Variants of a minibinder against an SRPBCC family protein

The target, a bacterial SRPBCC family protein: MEILQTPENALSHSSVTAIINAPIEKVNIADWLLNLPDAEYQRCSTQHIGAAISTTFDGEPVSLNVETIGDALMVQHYVATVYRPDYCRMLSVSDSITKNGRTKVQVLWELKATKIDDNTTLYTNEIHATATPEMFEYMKEHGIELESAAASRQAASDAHNHEETPNFAKSIENKALTGKYNQPF

The starting binder, 93 residues long: MRQERIRRRLRRVKADNERRAERFGGEELVDLSGFDEDSDDAEAVAEAMLEYIDEAIDEADDPQKAALLYALFDQLAYVLYPDLSPEEIFRLR

Backbone model:
């Protein structure tokens, strides 16, 4: 069950925009994300380690991402709850792995395209990280305060978001204009 | 059909495992060569592979390797447990 973010469970909230130099009619975020090759994912951030595309048993699209956020190795299990040309809503109960051990973090990733003008689209990359019951137990066990964990996560998430968002926007733009991702390494 | 869906997932998992070997000096994250992805009983093969990957996670000496193995584990779990929600699948480990 999805956990609503509140002041009592919020770890981070980051939203960064970038320009896609393509008409919104050519932009298809769902097609881009749900066919995203591992190599293209890795090219979009120094923190991106690996990616795969999957589906649940019921056929719901899944984007599996392995990346670092600060000192945490994250295994993101993004299930697409909405997947449209102009909007993807990706929800994950993710593994968060540090030297202290492993816990679960809920991550909501929203990818939006909105029109600027006939030739230009605004890309918005928005991420919410929310503490799970497992993470509260983990923090209690390790003497970690939510405020400290949230401050650290917020800083790392913002830095990562600022790096990846222009690169995602450029990758989306290239696919919109050429139908292709970049070539493998 | 369930068996063919599982066969496709087995092929994907093996391919991803091979592709990621380049990160670790050409060695695969885990040796999956003993699992027949074309088996008539693909479910039994996938269950055995899932347990083998689970053991590899516990034995991994590199956190990045462990994280990538978690991703392989989840790809199999999605196809093996039709009665579990995605949230329940993510909590198996």
């Amino acid at each position: 069950m999805e956990i609503l973010q509140t002041p009592e469970n919020a770890l981070s909230h980051s939203s960064v925009t970038a320009i896609i130099n393509a008409p919104i009619e050519k932009v298809n975020i769902a097609d881009w994300l749900l066919n995203l090759p591992d190599a293209e994912y890795q090219r979009c951030s120094t923190q991106h380690i690996g990616a795969a595309i999957s589906t649940t048993f019921d056929g719901e699209p899944v984007s599996l991402n392995v990346e670092t956020i600060g000192d945490a190795l994250m295994v993101q299990h993004y299930v697409a709850t909405v997947y449209r040309p102009d909007y993807c809503r990706m929800l994950s109960v993710s593994d968060s792995i540090t030297k202290n051990g492993r816990t679960k973090v809920q991550v909501l990733w929203e990818l939006k395209a909105t029109k600027i003008d006939d030739n230009t689209t605004l890309y918005t990359n928005e991420i919410h990280a929310t503490a799970t019951p497992e993470m509260f137990e983990y923090m209690k066990e390790h003497g970690i305060e939510l405020e400290s964990a949230a401050a650290s996560r917020q800083a790392a998430s913002d830095a990562h978001n600022h790096e990846e968002t222009p690169n995602f926007a450029k990758s989306i733009e290239n696919k919109a204009l050429t139908g292709k991702y970049n070539q493998p390494f | 059909m369930r068996q063919e869906r599982i066969r496709r997932r087995l092929r994907r998992v093996k391919a991803d495992n091979e592709r990621r070997a380049e990160r670790f000096g050409g060695e695969e994250l885990v040796d999956l060569s003993g699992f027949d992805e074309d088996s008539d009983d693909a479910e039994a093969v996938a269950e055995a592979m899932l347990e083998y990957i689970d053991e590899a996670i516990d034995e991994a000496d590199d956190p990045q390797k462990a994280a990538l193995l978690y991703a392989l584990f989840d790809q199999l779990a999605y196809v093996l447990y039709p009665d579990l929600s995605p949230e329940e699948i993510f909590r198996l480990r």

The site is mostly a face of target strands. Binder helix 1 runs along target I49 to F57, hydrogen bonding to the backbone there. Helix 3 covers target L64, V66, L73, V75 and H77, and helix 4 reaches target M1, V79, V93 and E134. All complexes here are computed models, and every outcome is a prediction rather than a measurement. Each variant is made from the working design, the best so far, and compared with it.

The first variant is R12L, in helix 1, where the arginine hydrogen bonds to the backbone of target I53. The edit is expected to hurt and is dropped. No reliable pose emerges, so the loss of that bond, which a leucine side chain cannot make, is only a possible cause.

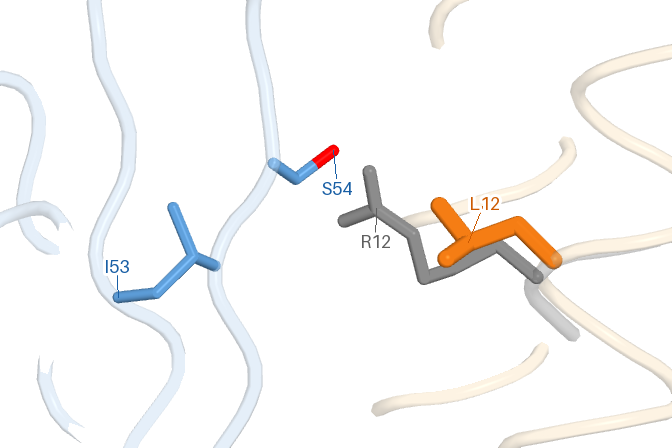
R12L beside target I53 and S54, with the old side chain gray, the new one orange and target residues blue. Only one of the repeated predictions is pictured each time, with dashes for its possible hydrogen bonds; a bond that most other predictions lack is treated as absent in the text.

L68Y changes a helix 3 leucine that rests against target I49 and V66. The calculation strongly disfavors it, and L68 stays. The variant cannot be placed with confidence, but a larger ring with a polar tip may fit this aliphatic patch poorly.

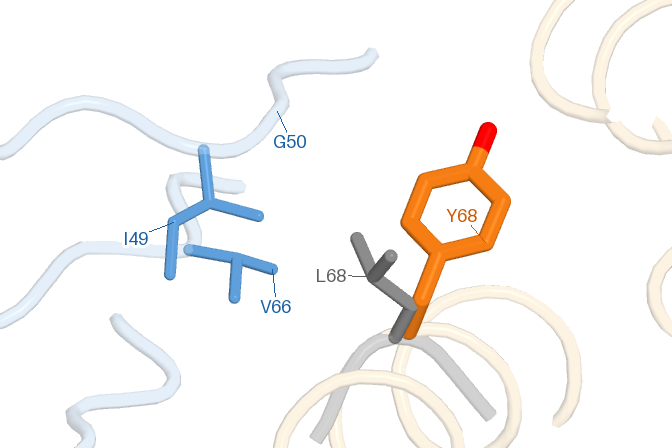
L68Y with target I49, G50 and V66.

Next, R5N and R93E come together. Binder R5, in helix 1, lies against target F57 and hydrogen bonds to its backbone. The binder's terminal R93 bonds through its own backbone to target R102, bringing like charges close. The modelled interaction gets weaker, and neither edit is kept. Glutamate might seem a natural partner for target R102, but there is no dependable pose, and the effects of the two edits cannot be separated.

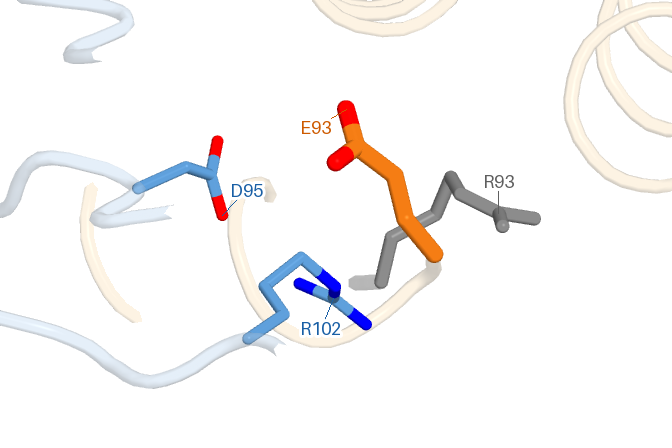
R93E near target D95 and R102, with the variant laid onto the working design's pose.

A67R is paired with R93W. Binder A67, in helix 3, touches target L73, while R93 has its backbone bond to target R102. The pair is expected to hurt badly and is set aside. Its binding geometry is uncertain. Crowding from a long, charged residue at position 67 is plausible, though the tryptophan could also be responsible.

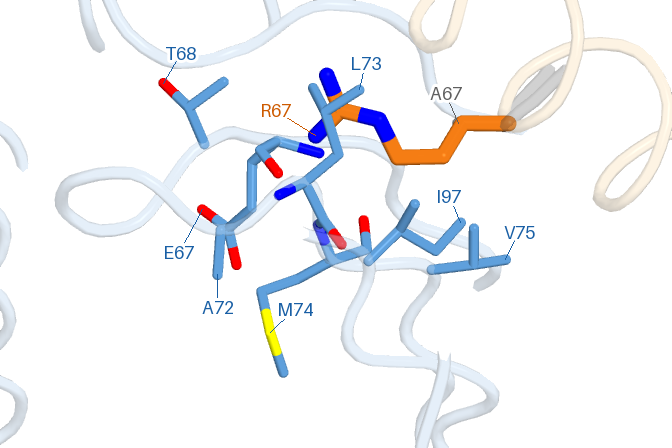
A67R laid onto the working design's pose, among target residues including E67, L73, V75 and I97.

R5E reverses the charge of the helix 1 residue that meets target F57. This is disfavored by the calculation, so R5 remains. The model gives no trustworthy contacts, although repulsion from nearby target D58 is one possible explanation.

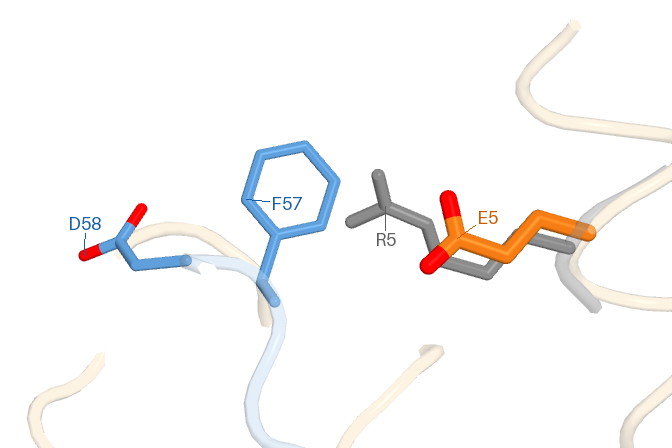
R5E with target F57 and D58.

E87A shortens a helix 4 glutamate that touches target M1 and V93 and hydrogen bonds to the M1 backbone. The modelled interaction weakens, and the edit is discarded. The pose is unresolved, but alanine presumably lacks the reach and the polar group to keep those contacts.

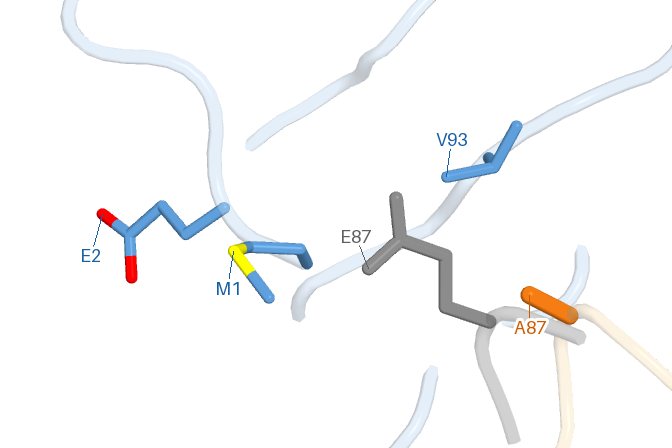
E87A with target M1, E2 and V93.

D74Y replaces a helix 3 aspartate that sits against target H77 and hydrogen bonds to it. The modelled interaction gets much stronger, and this variant becomes the working design. Y74 lies against target V75 and H77, with a hydrogen bond to target D95, and binder R5 gains a bond to the backbone of target T56. The ring likely covers this partly nonpolar surface better than a carboxylate, while still offering a polar tip.

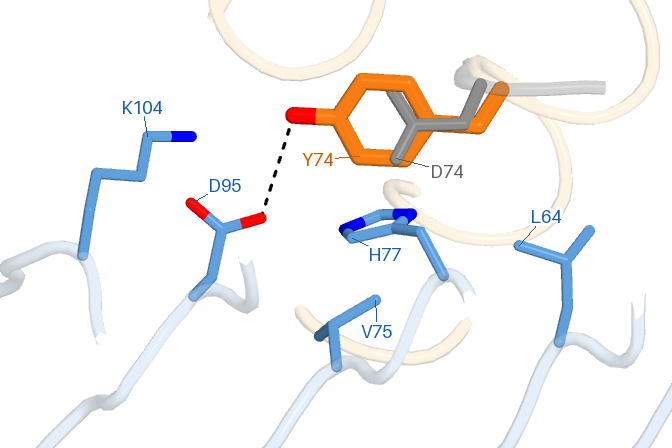
D74Y with target L64, V75, H77, D95 and K104.

R5H alters an arginine that now hydrogen bonds to target T55 and the backbones of T56 and F57, besides leaning on F57. The prediction is essentially unchanged, and the working design keeps R5. Histidine only grazes target T55, and binder E87 loses its bond to target M1. The arginine's contacts apparently matter less than their extent suggests.

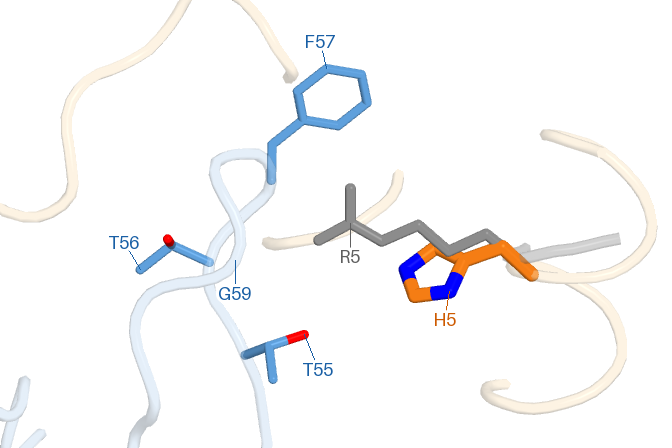
R5H with target T55, T56, F57 and G59.

Y78R exchanges the helix 3 tyrosine lying over target T56 and V62. It is strongly disfavored by the calculation and is not kept. No convincing pose is found. A flexible, charged chain probably cannot stand in for a broad ring on these strands.

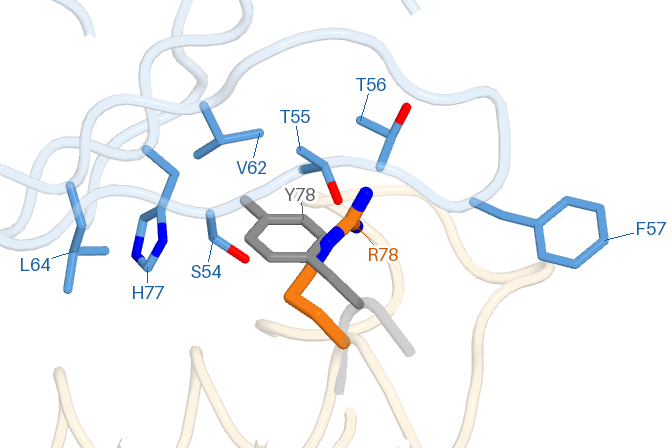
Y78R among target residues including T56, F57, V62 and H77.

F90S edits a helix 4 phenylalanine that contacts target H77, V79 and V93 and bonds through its backbone to target K104. It is expected to help greatly, and joins D74Y in the working design. Serine keeps the V93 contact and the backbone bond. Elsewhere, binder Y78 gains a hydrogen bond to target H77 and binder R20 meets target G50, while binder R5 loses its bond to target T56 and binder R93 again lies near target R102. Removing the ring may let neighbors settle around H77, but the contacts do not fully explain so large a gain.

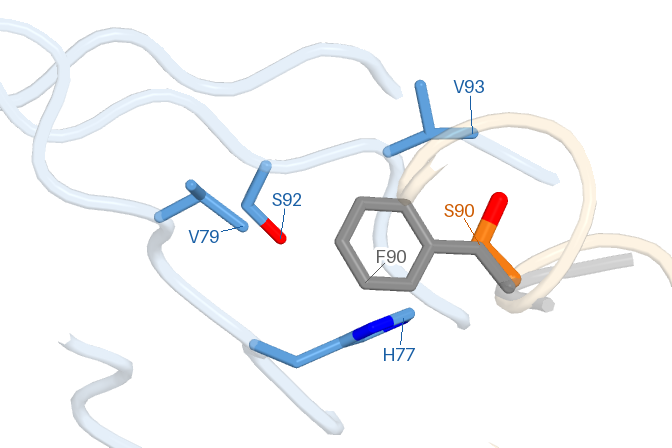
F90S with target H77, V79, S92 and V93.

A67L and R91K are made together. The alanine touches target L73, and the arginine, in helix 4, forms a salt bridge with target E134. The modelled interaction gets much weaker, and both edits are dropped. L67 reaches target V66, L73 and V75, while K91 lies against target V93 without the salt bridge. Helix 1 also rearranges its contacts, with binder R9 losing its bonds to target T55. Either added bulk at 67 or the missing bridge could be the cause.

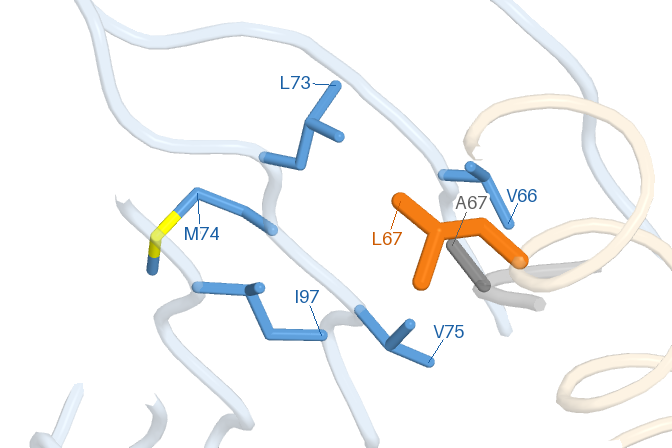
A67L with target V66, L73, M74, V75 and I97.

Q75Y changes a helix 3 glutamine in contact with target L64. The calculation disfavors it, so Q75 stays. Tyrosine touches target S54 as well as L64, but binder R9 loses its bonds to target T55, and binder E87 no longer rests on target M1. The larger ring may gain local contact at the expense of fit elsewhere.

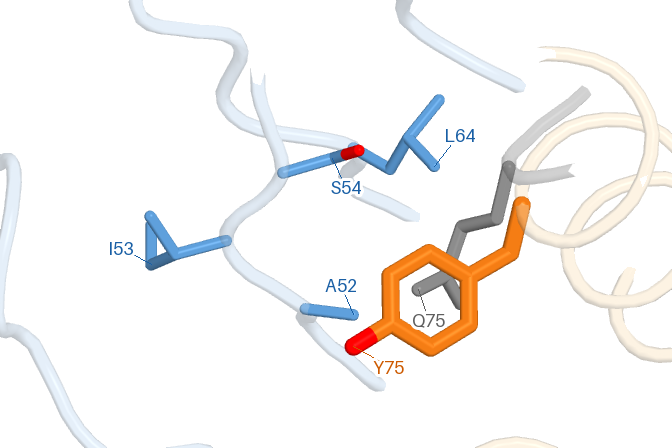
Q75Y with target A52, I53, S54 and L64.

R5Q and R9I both fall in helix 1. R5 lies against target F57 and bonds to its backbone, while R9 hydrogen bonds to target S54 and T55. The pair is favored by the calculation, and both edits enter the working design. Q5 bonds to target T55 and the T56 backbone, and I9 rests on target S54. Binder R2 now meets target F57, and binder Q75 meets target A52. Binder R12 trades its bond to target I53 for packing, and binder Y74 loses contact with target V75. Shorter, neutral side chains may seat the helix better along the strand, though neither edit can be credited alone.

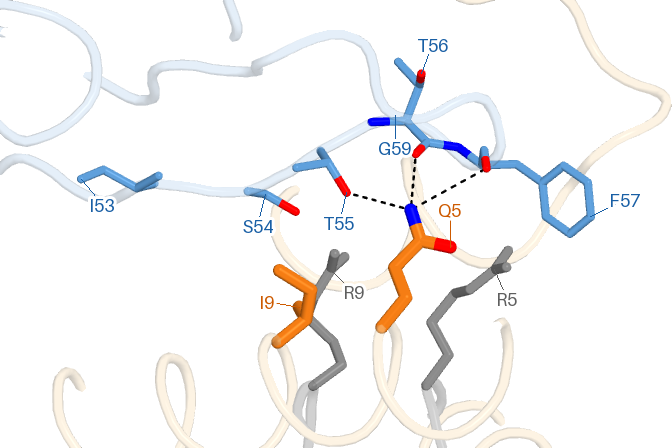
R5Q and R9I with target I53 through F57 and G59.

Y78F removes the hydroxyl from a ring that now covers target T56, V62, H77 and V79 and hydrogen bonds to H77. The modelled interaction stays about the same, and Y78 is retained. Phenylalanine keeps the same packing and the backbone bond to target F57, while binder S90 picks up a bond to target H77. The ring seems to matter more than its hydroxyl.

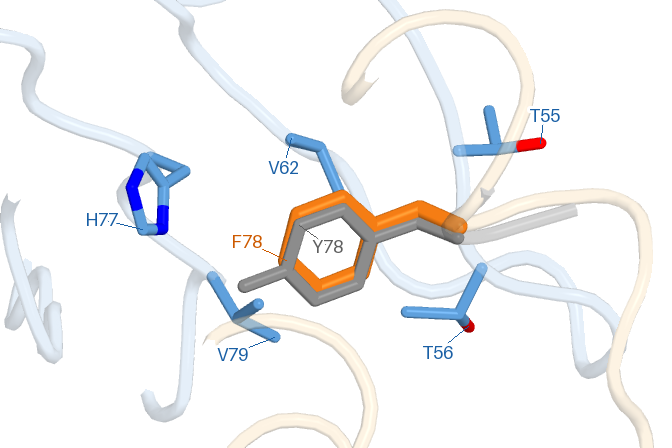
Y78F with target T55, T56, V62, H77 and V79.

R91M replaces the helix 4 arginine that lies against target E134 and pairs with its charge. It is expected neither to help nor to hurt, so R91 stays. Methionine touches target K104 and E134, suggesting that the salt bridge is dispensable or that packing can replace it. Loss of the bridge alone is therefore a less likely explanation for the A67L and R91K result.

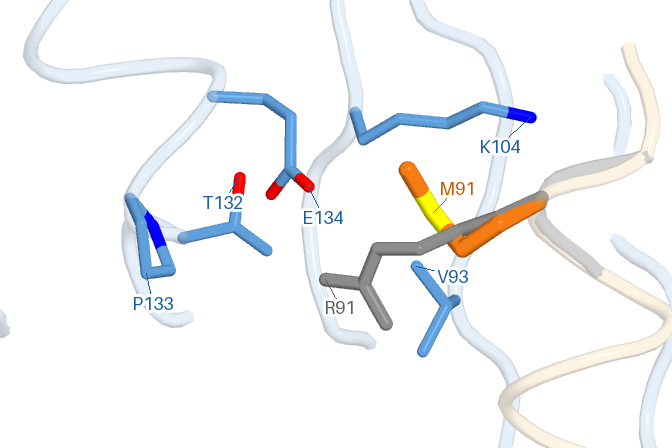
R91M with target V93, K104, T132, P133 and E134.

The best design of the series carries R5Q, R9I, D74Y and F90S. The calculation favors it by a wide margin over the start and models its interface with confidence.

Its sequence: MRQEQIRRILRRVKADNERRAERFGGEELVDLSGFDEDSDDAEAVAEAMLEYIDEAIDEADDPQKAALLYALFYQLAYVLYPDLSPEEISRLR

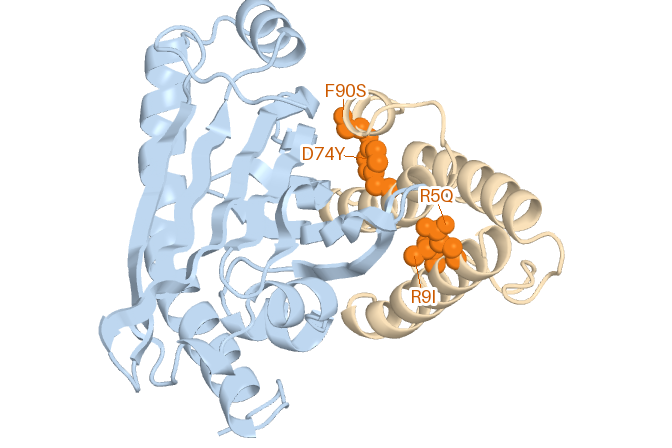
The whole final complex, with the target pale blue, the binder pale orange and the side chains that differ from the start as orange spheres.

Against this target, the predictions favor aromatic side chains at binder positions 74 and 78, around target H77. Tyrosine suits 74, where it hydrogen bonds to target K104 in the final model, and either tyrosine or phenylalanine serves at 78. Nearby, a small serine is preferred to phenylalanine at binder 90. In helix 1, glutamine at 5 and isoleucine at 9 are favored as a pair along target S54 to T56, and arginine is preferred to leucine at 12. Binder 91 accepts arginine or methionine beside target E134.

The predictions also favor keeping binder L68 on target I49 and V66, binder Q75 on target L64, and binder E87 by target M1. They argue against tyrosine at binder 68 or 75, arginine at 78, glutamate at 5 and alanine at 87. Alanine is the cautious choice at binder 67, as is arginine at 93, although replacements at those positions appear only in paired edits.